Editing a minibinder against a bacterial enoyl-CoA hydratase

Target, a bacterial enoyl-CoA hydratase or possibly one domain of it: MIDFQTAPANYNHWTMTLDGPVAHLTMDVNPSATLNEGYELKLNSYDLGVDIELYDAVQRLRFEHPEVKTVVMDSAKDNIFCAGANISMLGVSSHAHKVNFCKFTNETRNSIEDASVNSGQRYISAVKGVAAGGGYELALATDYILLADDGVLGIFRLKKT

Starting minibinder, 63 residues: RKRKTPIIKLNVKEGTRETVTLPLDDDDDDDDDDDDDDVMEVVAYIEKDGGKDRLVVDVTVKN

Predicted starting complex, target first:
């Protein structure tokens, strides 16, 4: 049974940190905390469970923390922002689940854009390393992308199509 | 859908700290001029932790 009710204290993948007008949403996907069996969430790839937490965080920032003006979306993983939708999860998922998952992902990103436009909460993606597929699209849903160049590895960008 | 999201490249090579100032409220102004001082002062750098490099982005809201 899928539980859509969660809170920051119960998150497996995201951490919400508040500091006055600034919040951090830090992505650190637990590869083993999968919604279903048969795959691992490597490289901050996501399944529905990861997006349930992100959606909850976006709503809580709007309703419970109206003092927040800026949200920094970052990653606790070295050289990984987000590798996109988990391919192994898609491979073991029913067609209906995949369709609904894609819709939920789009609704979650729309909620980030809506928070910026209608609640004045500006989102910044802090990207170093991989932002691929749906991970690049997640960064695009924010108001600013900060693309960090540390000289060790090139900046990885997703194919845009 | 909003317009294309700006990409701001930051140099964090060799322990460099980079500072940028970004507008906080510059979208569709409401004809009120009181928001022209609101900015985000953004500092980015690499924090080294046990052989791993972590990107740190610290924001201060200034008005």
């Amino acid at each position: 049974m899928i539980d859509f009710q969660t809170a920051p204290a119960n998150y497996n993948h995201w951490t919400m940190t508040l500091d006055g007008p600034v919040a951090h949403l830090t992505m650190d996907v637990n590869p083993s905390a999968t919604l279903n069996e048969g795959y691992e969430l490597k490289l901050n790839s996501y399944d529905l469970g990861v997006d349930i937490e992100l959606y909850d965080a976006v709503q809580r920032l709007r309703f419970e923390h109206p003092e927040v003006k800026t949200v920094v979306m970052d990653s606790a993983k070295d050289n990984i922002f987000c590798a996109g939708a988990n391919i192994s999860m898609l491979g073991v998922s029913s067609h209906a689940h995949k369709v609904n998952f894609c819709k939920f992902t789009n609704e979650t990103r729309n909620s980030i854009e809506d928070a910026s436009v209608n609640s004045g909460q500006r989102y910044i993606s802090a990207v170093k390393g991989v932002a691929a597929g749906g991970g690049y699209e997640l960064a695009l849903a924010t108001d600013y992308i900060l693309l960090a160049d540390d000289g060790v590895l090139g900046i990885f960008r997703l194919k845009k199509t | 859908r909003k317009r294309k999201t700006p990409i701001i490249k930051l140099n964090v090579k060799e322990g460099t700290r980079e500072t940028v100032t970004l507008p906080l409220d510059d979208d569709d102004d409401d004809d009120d001029d009181d928001d022209d001082d609101d900015v985000m002062e953004v500092v980015a750098y690499i924090e080294k932790d046990g052989g791993k490099d972590r990107l740190v982005v610290d924001v201060t809201v200034k008005n």

The site centres on the target strand from Tyr144 to Asp149, which the binder's first strand pairs with through backbone hydrogen bonds. The binder's third and fourth strands cover a neighbouring, largely nonpolar surface that includes target Val22, Val72, Ile124, Ala126 and Leu146. Charged target residues, among them Lys69, Arg122, Lys128 and Asp150, line the rim.

Structures and binding effects alike come from a model's predictions, not from measurement. Each step edits the binder, starting from the best design so far, and is compared with that design.

Step 1. In p.Asp26Pro + p.Lys52Ile, the old loop aspartate only grazes target Arg122, as the fourth-strand lysine does target Asp78. Computed binding goes up, and both edits are carried forward. Pro26 rests against target Arg122, Asp143 and Tyr144, Ile52 meets target Asp78, and the backbone of binder Asp53 gains a hydrogen bond to target Lys128. Close packing may be worth more here than loose charge pairs, though neither edit can be credited separately.

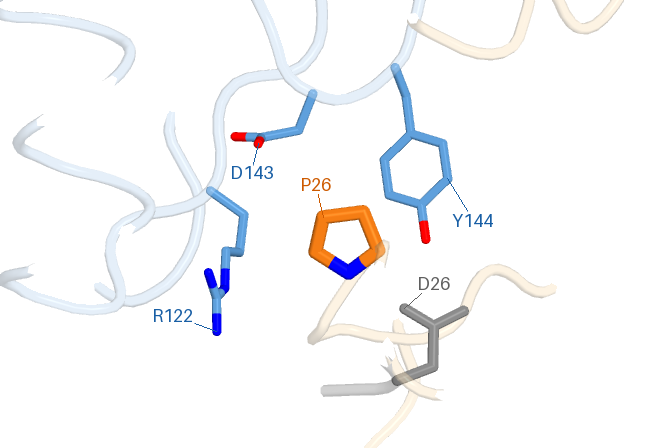
The p.Asp26Pro edit beside target Arg122, Asp143 and Tyr144, with the old binder laid onto the new pose, the old side chain gray, the new one orange and target residues blue. The close-ups each come from a single predicted structure, whose polar contacts are dashed; some don't hold up in repeat predictions, and the text doesn't count them.

Step 2. The pair p.Lys9Thr + p.Leu10Phe alters the first strand, where the lysine lies against target Leu147 and the leucine against target Leu146. The predicted loss is large, and the pair is dropped. Thr9 contacts target Asp149 instead, while Phe10 touches both target leucines and keeps its backbone pairing. Binder Lys13, however, loses its backbone bond to target Asp149, which suggests that one or both edits unsettle the end of the paired segment.

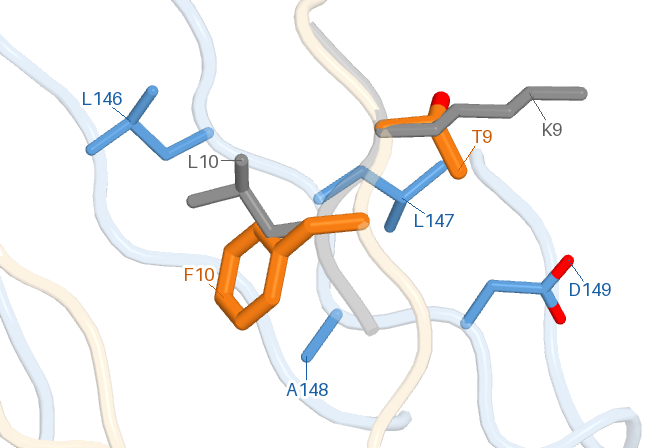
The p.Lys9Thr + p.Leu10Phe edits with target Leu146, Leu147, Ala148 and Asp149.

Step 3. Two valines change in p.Val12Lys + p.Val59Trp. Val12 touches target Ala148 and Asp150 and bonds to the backbone of Asp149, while Val59 sits on target Val22, Thr70 and Val72. Predicted affinity decreases sharply, so both valines stay. The binder can no longer be placed reliably, leaving no contacts to interpret. Tryptophan may be too bulky for its site, but the lysine could also contribute.

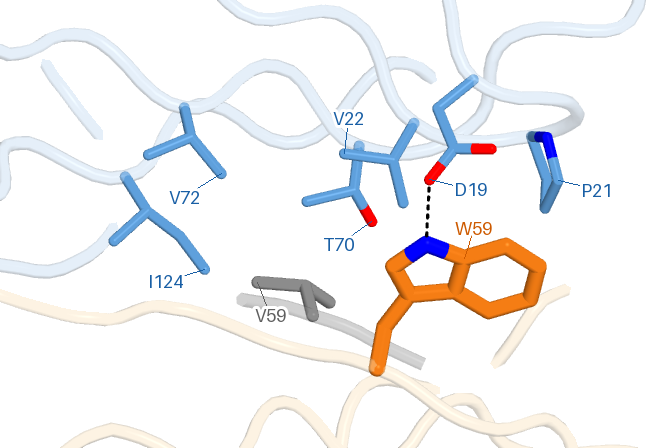
The p.Val59Trp edit among target Asp19, Pro21, Val22, Thr70, Val72 and Ile124.

Step 4. With p.Leu10Arg, a charge replaces the leucine that contacts target Leu146 and pairs with the backbone of target Leu147 and Asp149. This variant is expected to be a much weaker binder and is set aside. Arg10 merely brushes target Leu147, its backbone pairing is gone, and binder Lys9 loses its packing too. A long, charged side chain probably cannot settle in this nonpolar spot.

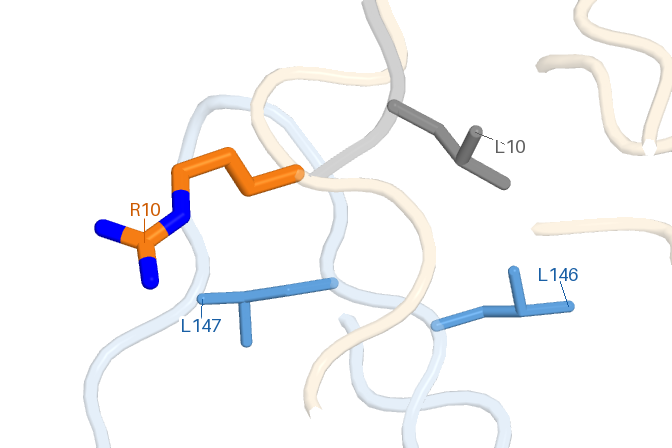
The p.Leu10Arg edit next to target Leu146 and Leu147.

Step 5. On the fourth strand, p.Val57Asn changes a valine nestled against target Val72, Ala126 and Leu146. Computed binding goes down, and the valine is retained. Asn57 makes only glancing contact with those residues and target His24. Its amide likely pays for leaving water without finding good hydrogen-bond partners on this greasy patch.

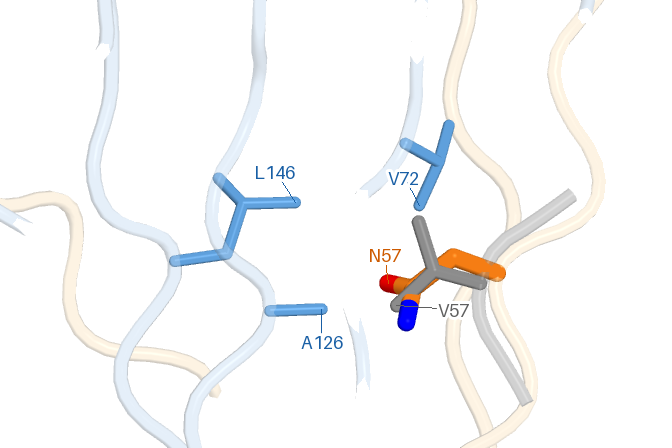
The p.Val57Asn edit facing target Val72, Ala126 and Leu146.

Step 6. Next comes p.Thr5Asn + p.Leu10Lys. Thr5 hydrogen-bonds to the backbone of target Leu140 and Thr142 and lies along target Asp143, Tyr144 and Ile145, while Leu10 covers target Leu146. The result is a large predicted loss, and neither edit is kept. Both new residues preserve their hydrogen bonds, but Asn5 now packs only against target Leu140, and Lys10 gives up target Leu146. Hydrogen bonds seem insufficient without the surrounding packing, although the cost cannot be divided between the edits.

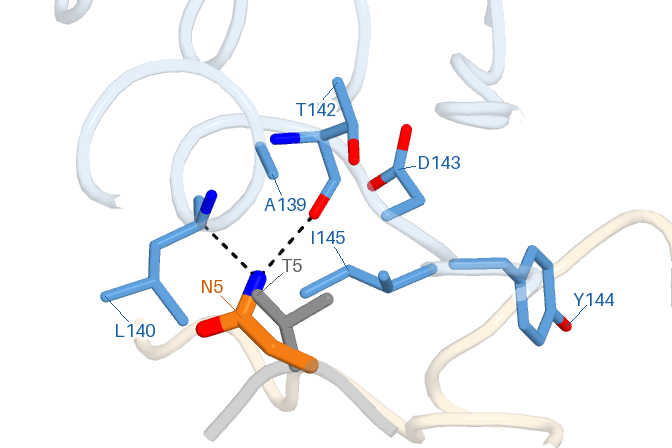
The p.Thr5Asn edit with target Ala139, Leu140, Thr142, Asp143, Tyr144 and Ile145.

Step 7. The edit p.Val42Trp enlarges a third-strand valine that lightly touches target Ile124 and Leu146. Computed binding goes down steeply, and the edit is discarded. No dependable bound arrangement emerges, so contacts offer no explanation. Plausibly the space over this part of the target is too small for an indole ring.

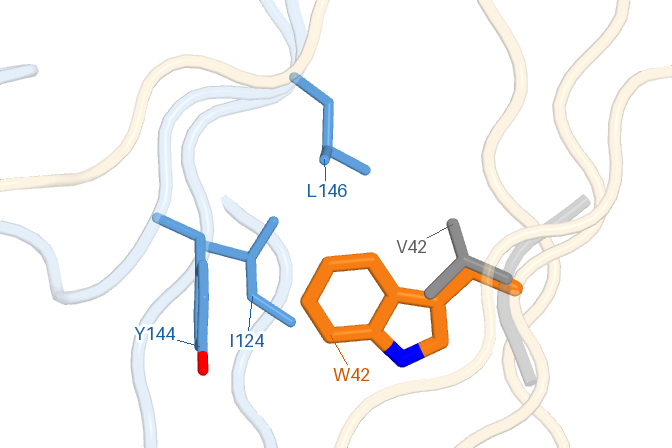
The p.Val42Trp edit near target Ile124, Tyr144 and Leu146.

Step 8. In p.Pro6Ile + p.Leu10Glu, the old proline leans on target Tyr144 and bonds to the backbone of Ile145, and the old leucine again contacts target Leu146. Predicted affinity decreases greatly, leaving the best design so far unchanged. The binder shifts: Ile6 lies along target Phe156, Arg157 and Leu158, Glu10 just reaches target Val152, and binder Thr5 loses its hydrogen bonds. The glutamate is a reasonable suspect, given the other charges tried there, but removing the rigid proline may matter too.

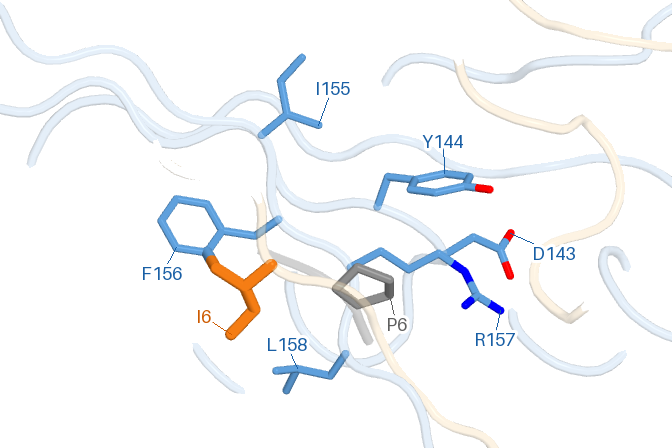
The p.Pro6Ile edit with target Asp143, Tyr144, Ile155, Phe156, Arg157 and Leu158.

Step 9. Both edits of p.Leu55Glu + p.Val57Ala fall on the fourth strand, where Leu55 contacts target Ala126, Lys128 and Ala148, and Val57 contacts target Val72, Ala126 and Leu146. A large predicted loss rules the pair out. Glu55 only skims target Lys128 and Leu158, Ala57 scarcely reaches target His24, and binder Val12 loses its backbone bond to target Asp149. Together, the added charge and reduced bulk probably strip away much of this strand's hydrophobic contact.

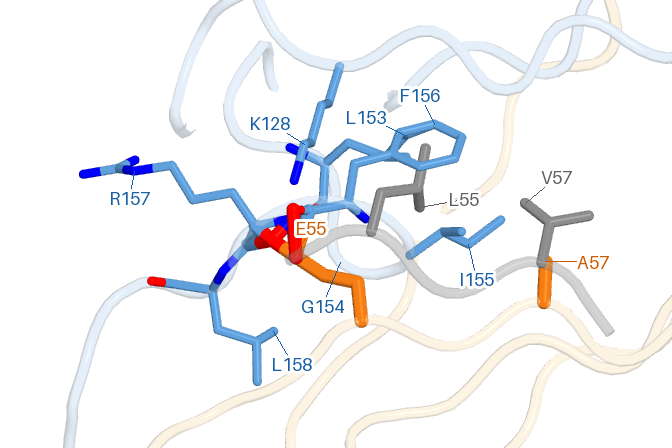
The p.Leu55Glu + p.Val57Ala edits with target Lys128 and Leu153 through Leu158.

Step 10. The edit p.Val12Leu lengthens the loop residue that touches target Ala148 and Asp150. Predicted affinity increases, and Leu12 joins Pro26 and Ile52 in the best design so far. The leucine keeps the contact with target Ala148 and the backbone bond to Asp149, but not the contact with Asp150. It may fit more comfortably over the alanine, though no new partner explains the gain.

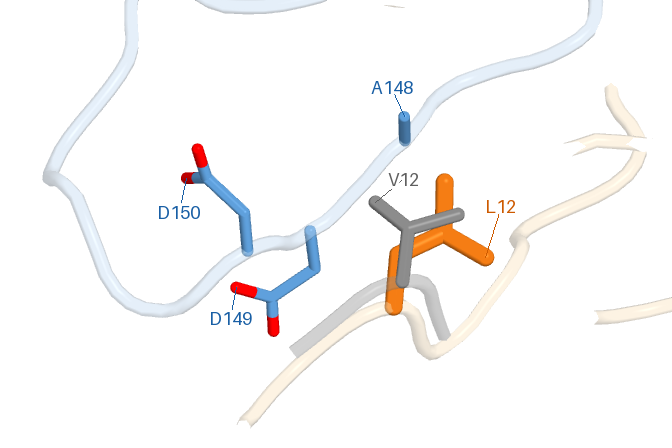
The p.Val12Leu edit beside target Ala148, Asp149 and Asp150.

Step 11. With p.Leu24Gln, an amide replaces a loop leucine lying against target Lys69 and Arg122. Computed binding is essentially unchanged, so the leucine stays. Gln24 retains the interactions with target Arg122 and hydrogen-bonds to the backbone of target Lys69 and Gly120, while binder Asp38 gains a salt bridge to that lysine. At the rim, these polar bonds may do little more than replace bonds to water.

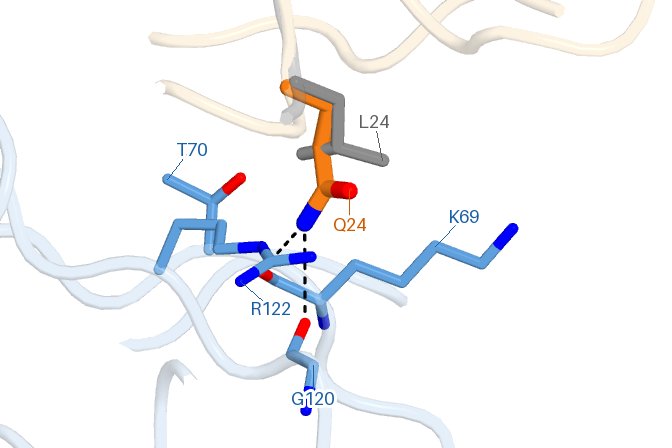
The p.Leu24Gln edit with target Lys69, Thr70, Gly120 and Arg122.

Step 12. In the binder's acidic loop, p.Asp30Leu replaces an aspartate that has no lasting contact with the target. Predicted affinity holds about level, and the edit is not adopted. Leu30 finds no partner either, presumably because this position lies outside the interface.

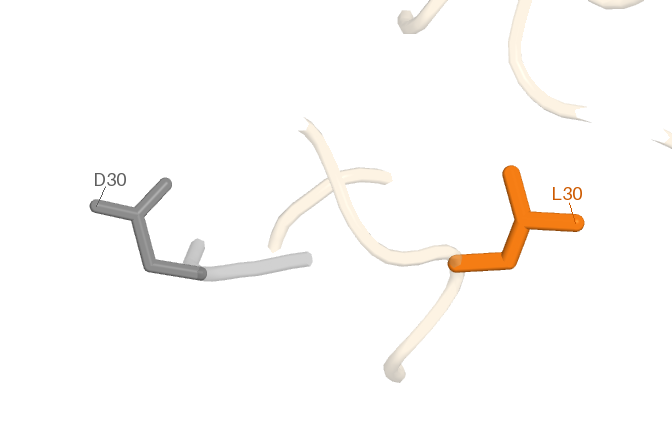
The p.Asp30Leu edit, with the old binder laid onto the new pose and no target residue close enough to draw.

Step 13. Here p.Leu10Phe is tried alone, exchanging the leucine on target Leu146 for an aromatic ring. The variant is expected to be a weaker binder, and Leu10 remains. Phe10 keeps both that contact and the backbone pairing, so the contacts do not explain the loss. Shape likely matters here as well as hydrophobicity. The larger loss in step 2 may reflect p.Lys9Thr, but that design also had valine at position 12.

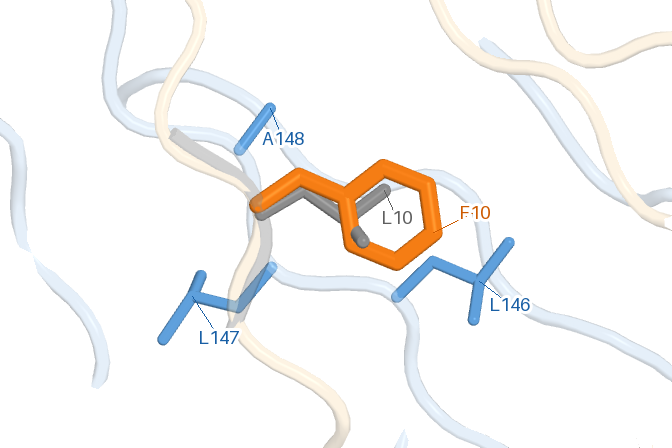
The p.Leu10Phe edit beside target Leu146, Leu147 and Ala148.

Step 14. The edit p.Val43Thr introduces a hydroxyl at a third-strand position that does not consistently touch the target. There is no clear predicted gain or loss, and the valine is kept. Thr43 also stays clear of the target, and its similar branched shape probably suits the strand equally well.

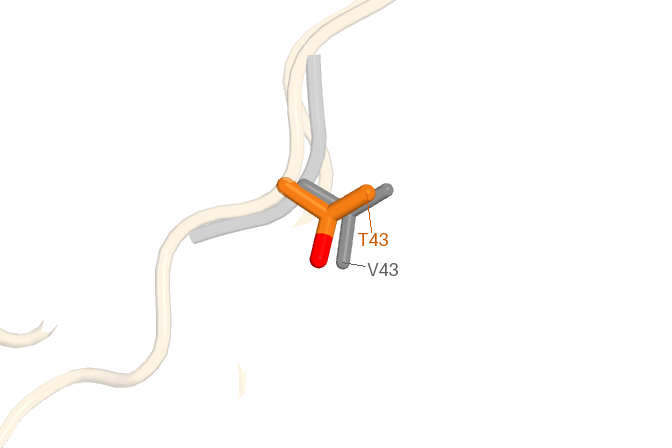
The p.Val43Thr edit, with no target residue near enough to show.

Step 15. Near the binder's C terminus, p.Val61Leu extends a valine resting on target Pro21. Computed binding hardly moves, and the edit is left behind. Leu61 keeps that contact and also reaches target Lys69, an addition that may be too exposed to count for much.

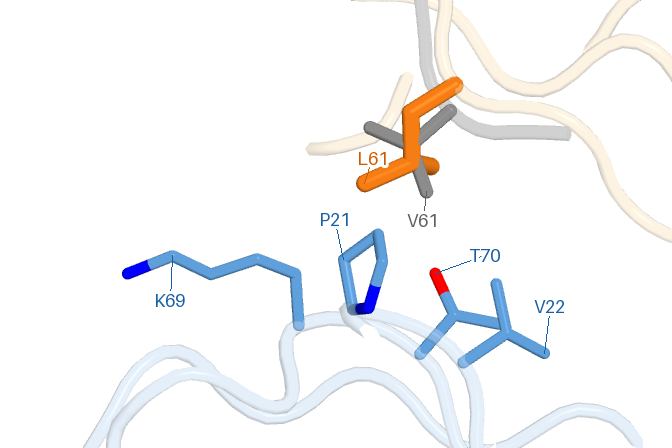
The p.Val61Leu edit with target Pro21, Val22, Lys69 and Thr70.

Step 16. The combination p.Glu18Lys + p.Val61Leu reverses a second-strand charge that has no regular target partner and again replaces the valine on target Pro21. Predicted affinity stays about the same, so neither edit is taken up. Lys18 remains unengaged, Leu61 again spans target Pro21 and Lys69, and binder Leu10 loses its packing against target Leu146. The contacts do not reveal why that carries no apparent cost.

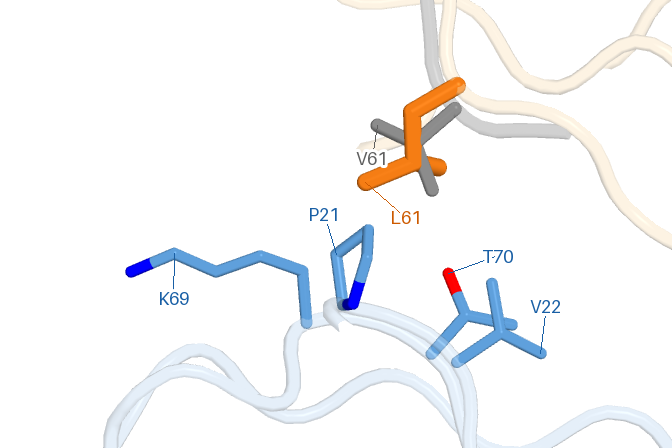
The p.Val61Leu edit of this pair, near target Pro21, Val22, Lys69 and Thr70.

Step 17. In p.Lys9Arg + p.Asp30Leu, the old lysine lies against target Leu147 and the old aspartate has no persistent target contact. Computed binding is about level, and the best design so far stands. Arg9 only brushes target Leu147, and Leu30 still has no partner. The lysine's side-chain contact therefore seems to contribute little.

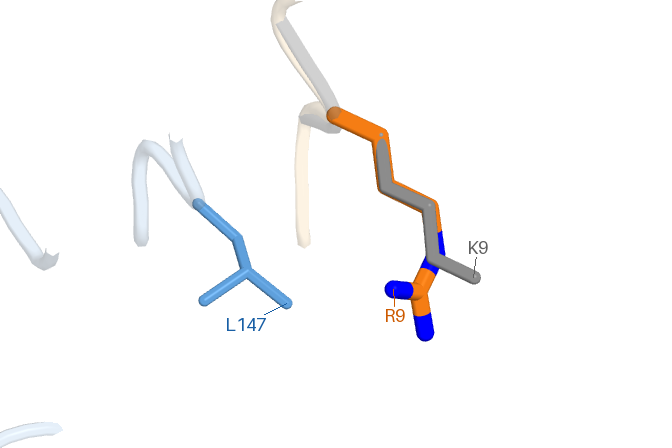
The p.Lys9Arg edit beside target Leu147.

The best design overall carries p.Val12Leu + p.Asp26Pro + p.Lys52Ile. It is expected to be a stronger binder than the starting design, and its interface is modelled with confidence.

Final sequence: RKRKTPIIKLNLKEGTRETVTLPLDPDDDDDDDDDDDDVMEVVAYIEKDGGIDRLVVDVTVKN

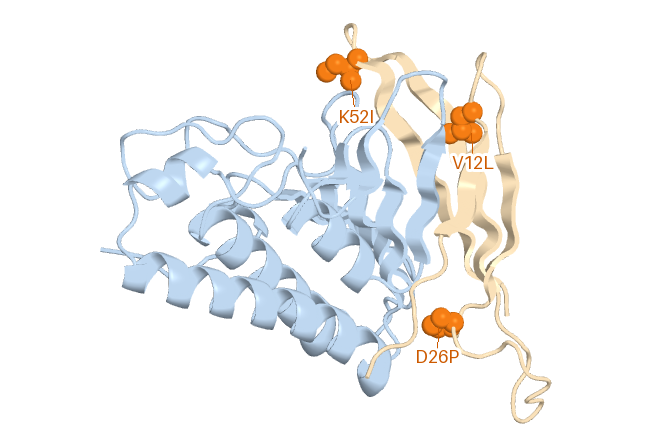
The whole final complex, with the target pale blue, the binder pale orange and the side chains that differ from the start as orange spheres.

For this target, the predictions favor a binder that pairs its backbone with target Ile145, Leu147 and Asp149 and supports that pairing with medium-sized aliphatic side chains. The clearest preferences in the binder are leucine at position 10, over target Leu146; leucine rather than valine at 12, over target Ala148; and valine rather than asparagine at 57, against target Val72, Ala126 and Leu146. Binder Thr5, Pro6, Leu55 and Val59 also look worth keeping, although each was changed only alongside another edit. At the rim, binder Pro26 and Ile52 are favored as a pair. Binder Ile7, Ile8 and Met40 supply further modelled packing, and Lys13 a salt bridge to target Asp149, but these were never varied.

The predictions disfavor a charge or a phenylalanine ring at binder position 10, polar side chains over the nonpolar patch, and tryptophan at 42 and possibly 59. The edits tried at binder positions 18, 24, 30, 43 and 61 leave computed binding about where it was, even when they add contacts, so these look like the positions with the most freedom.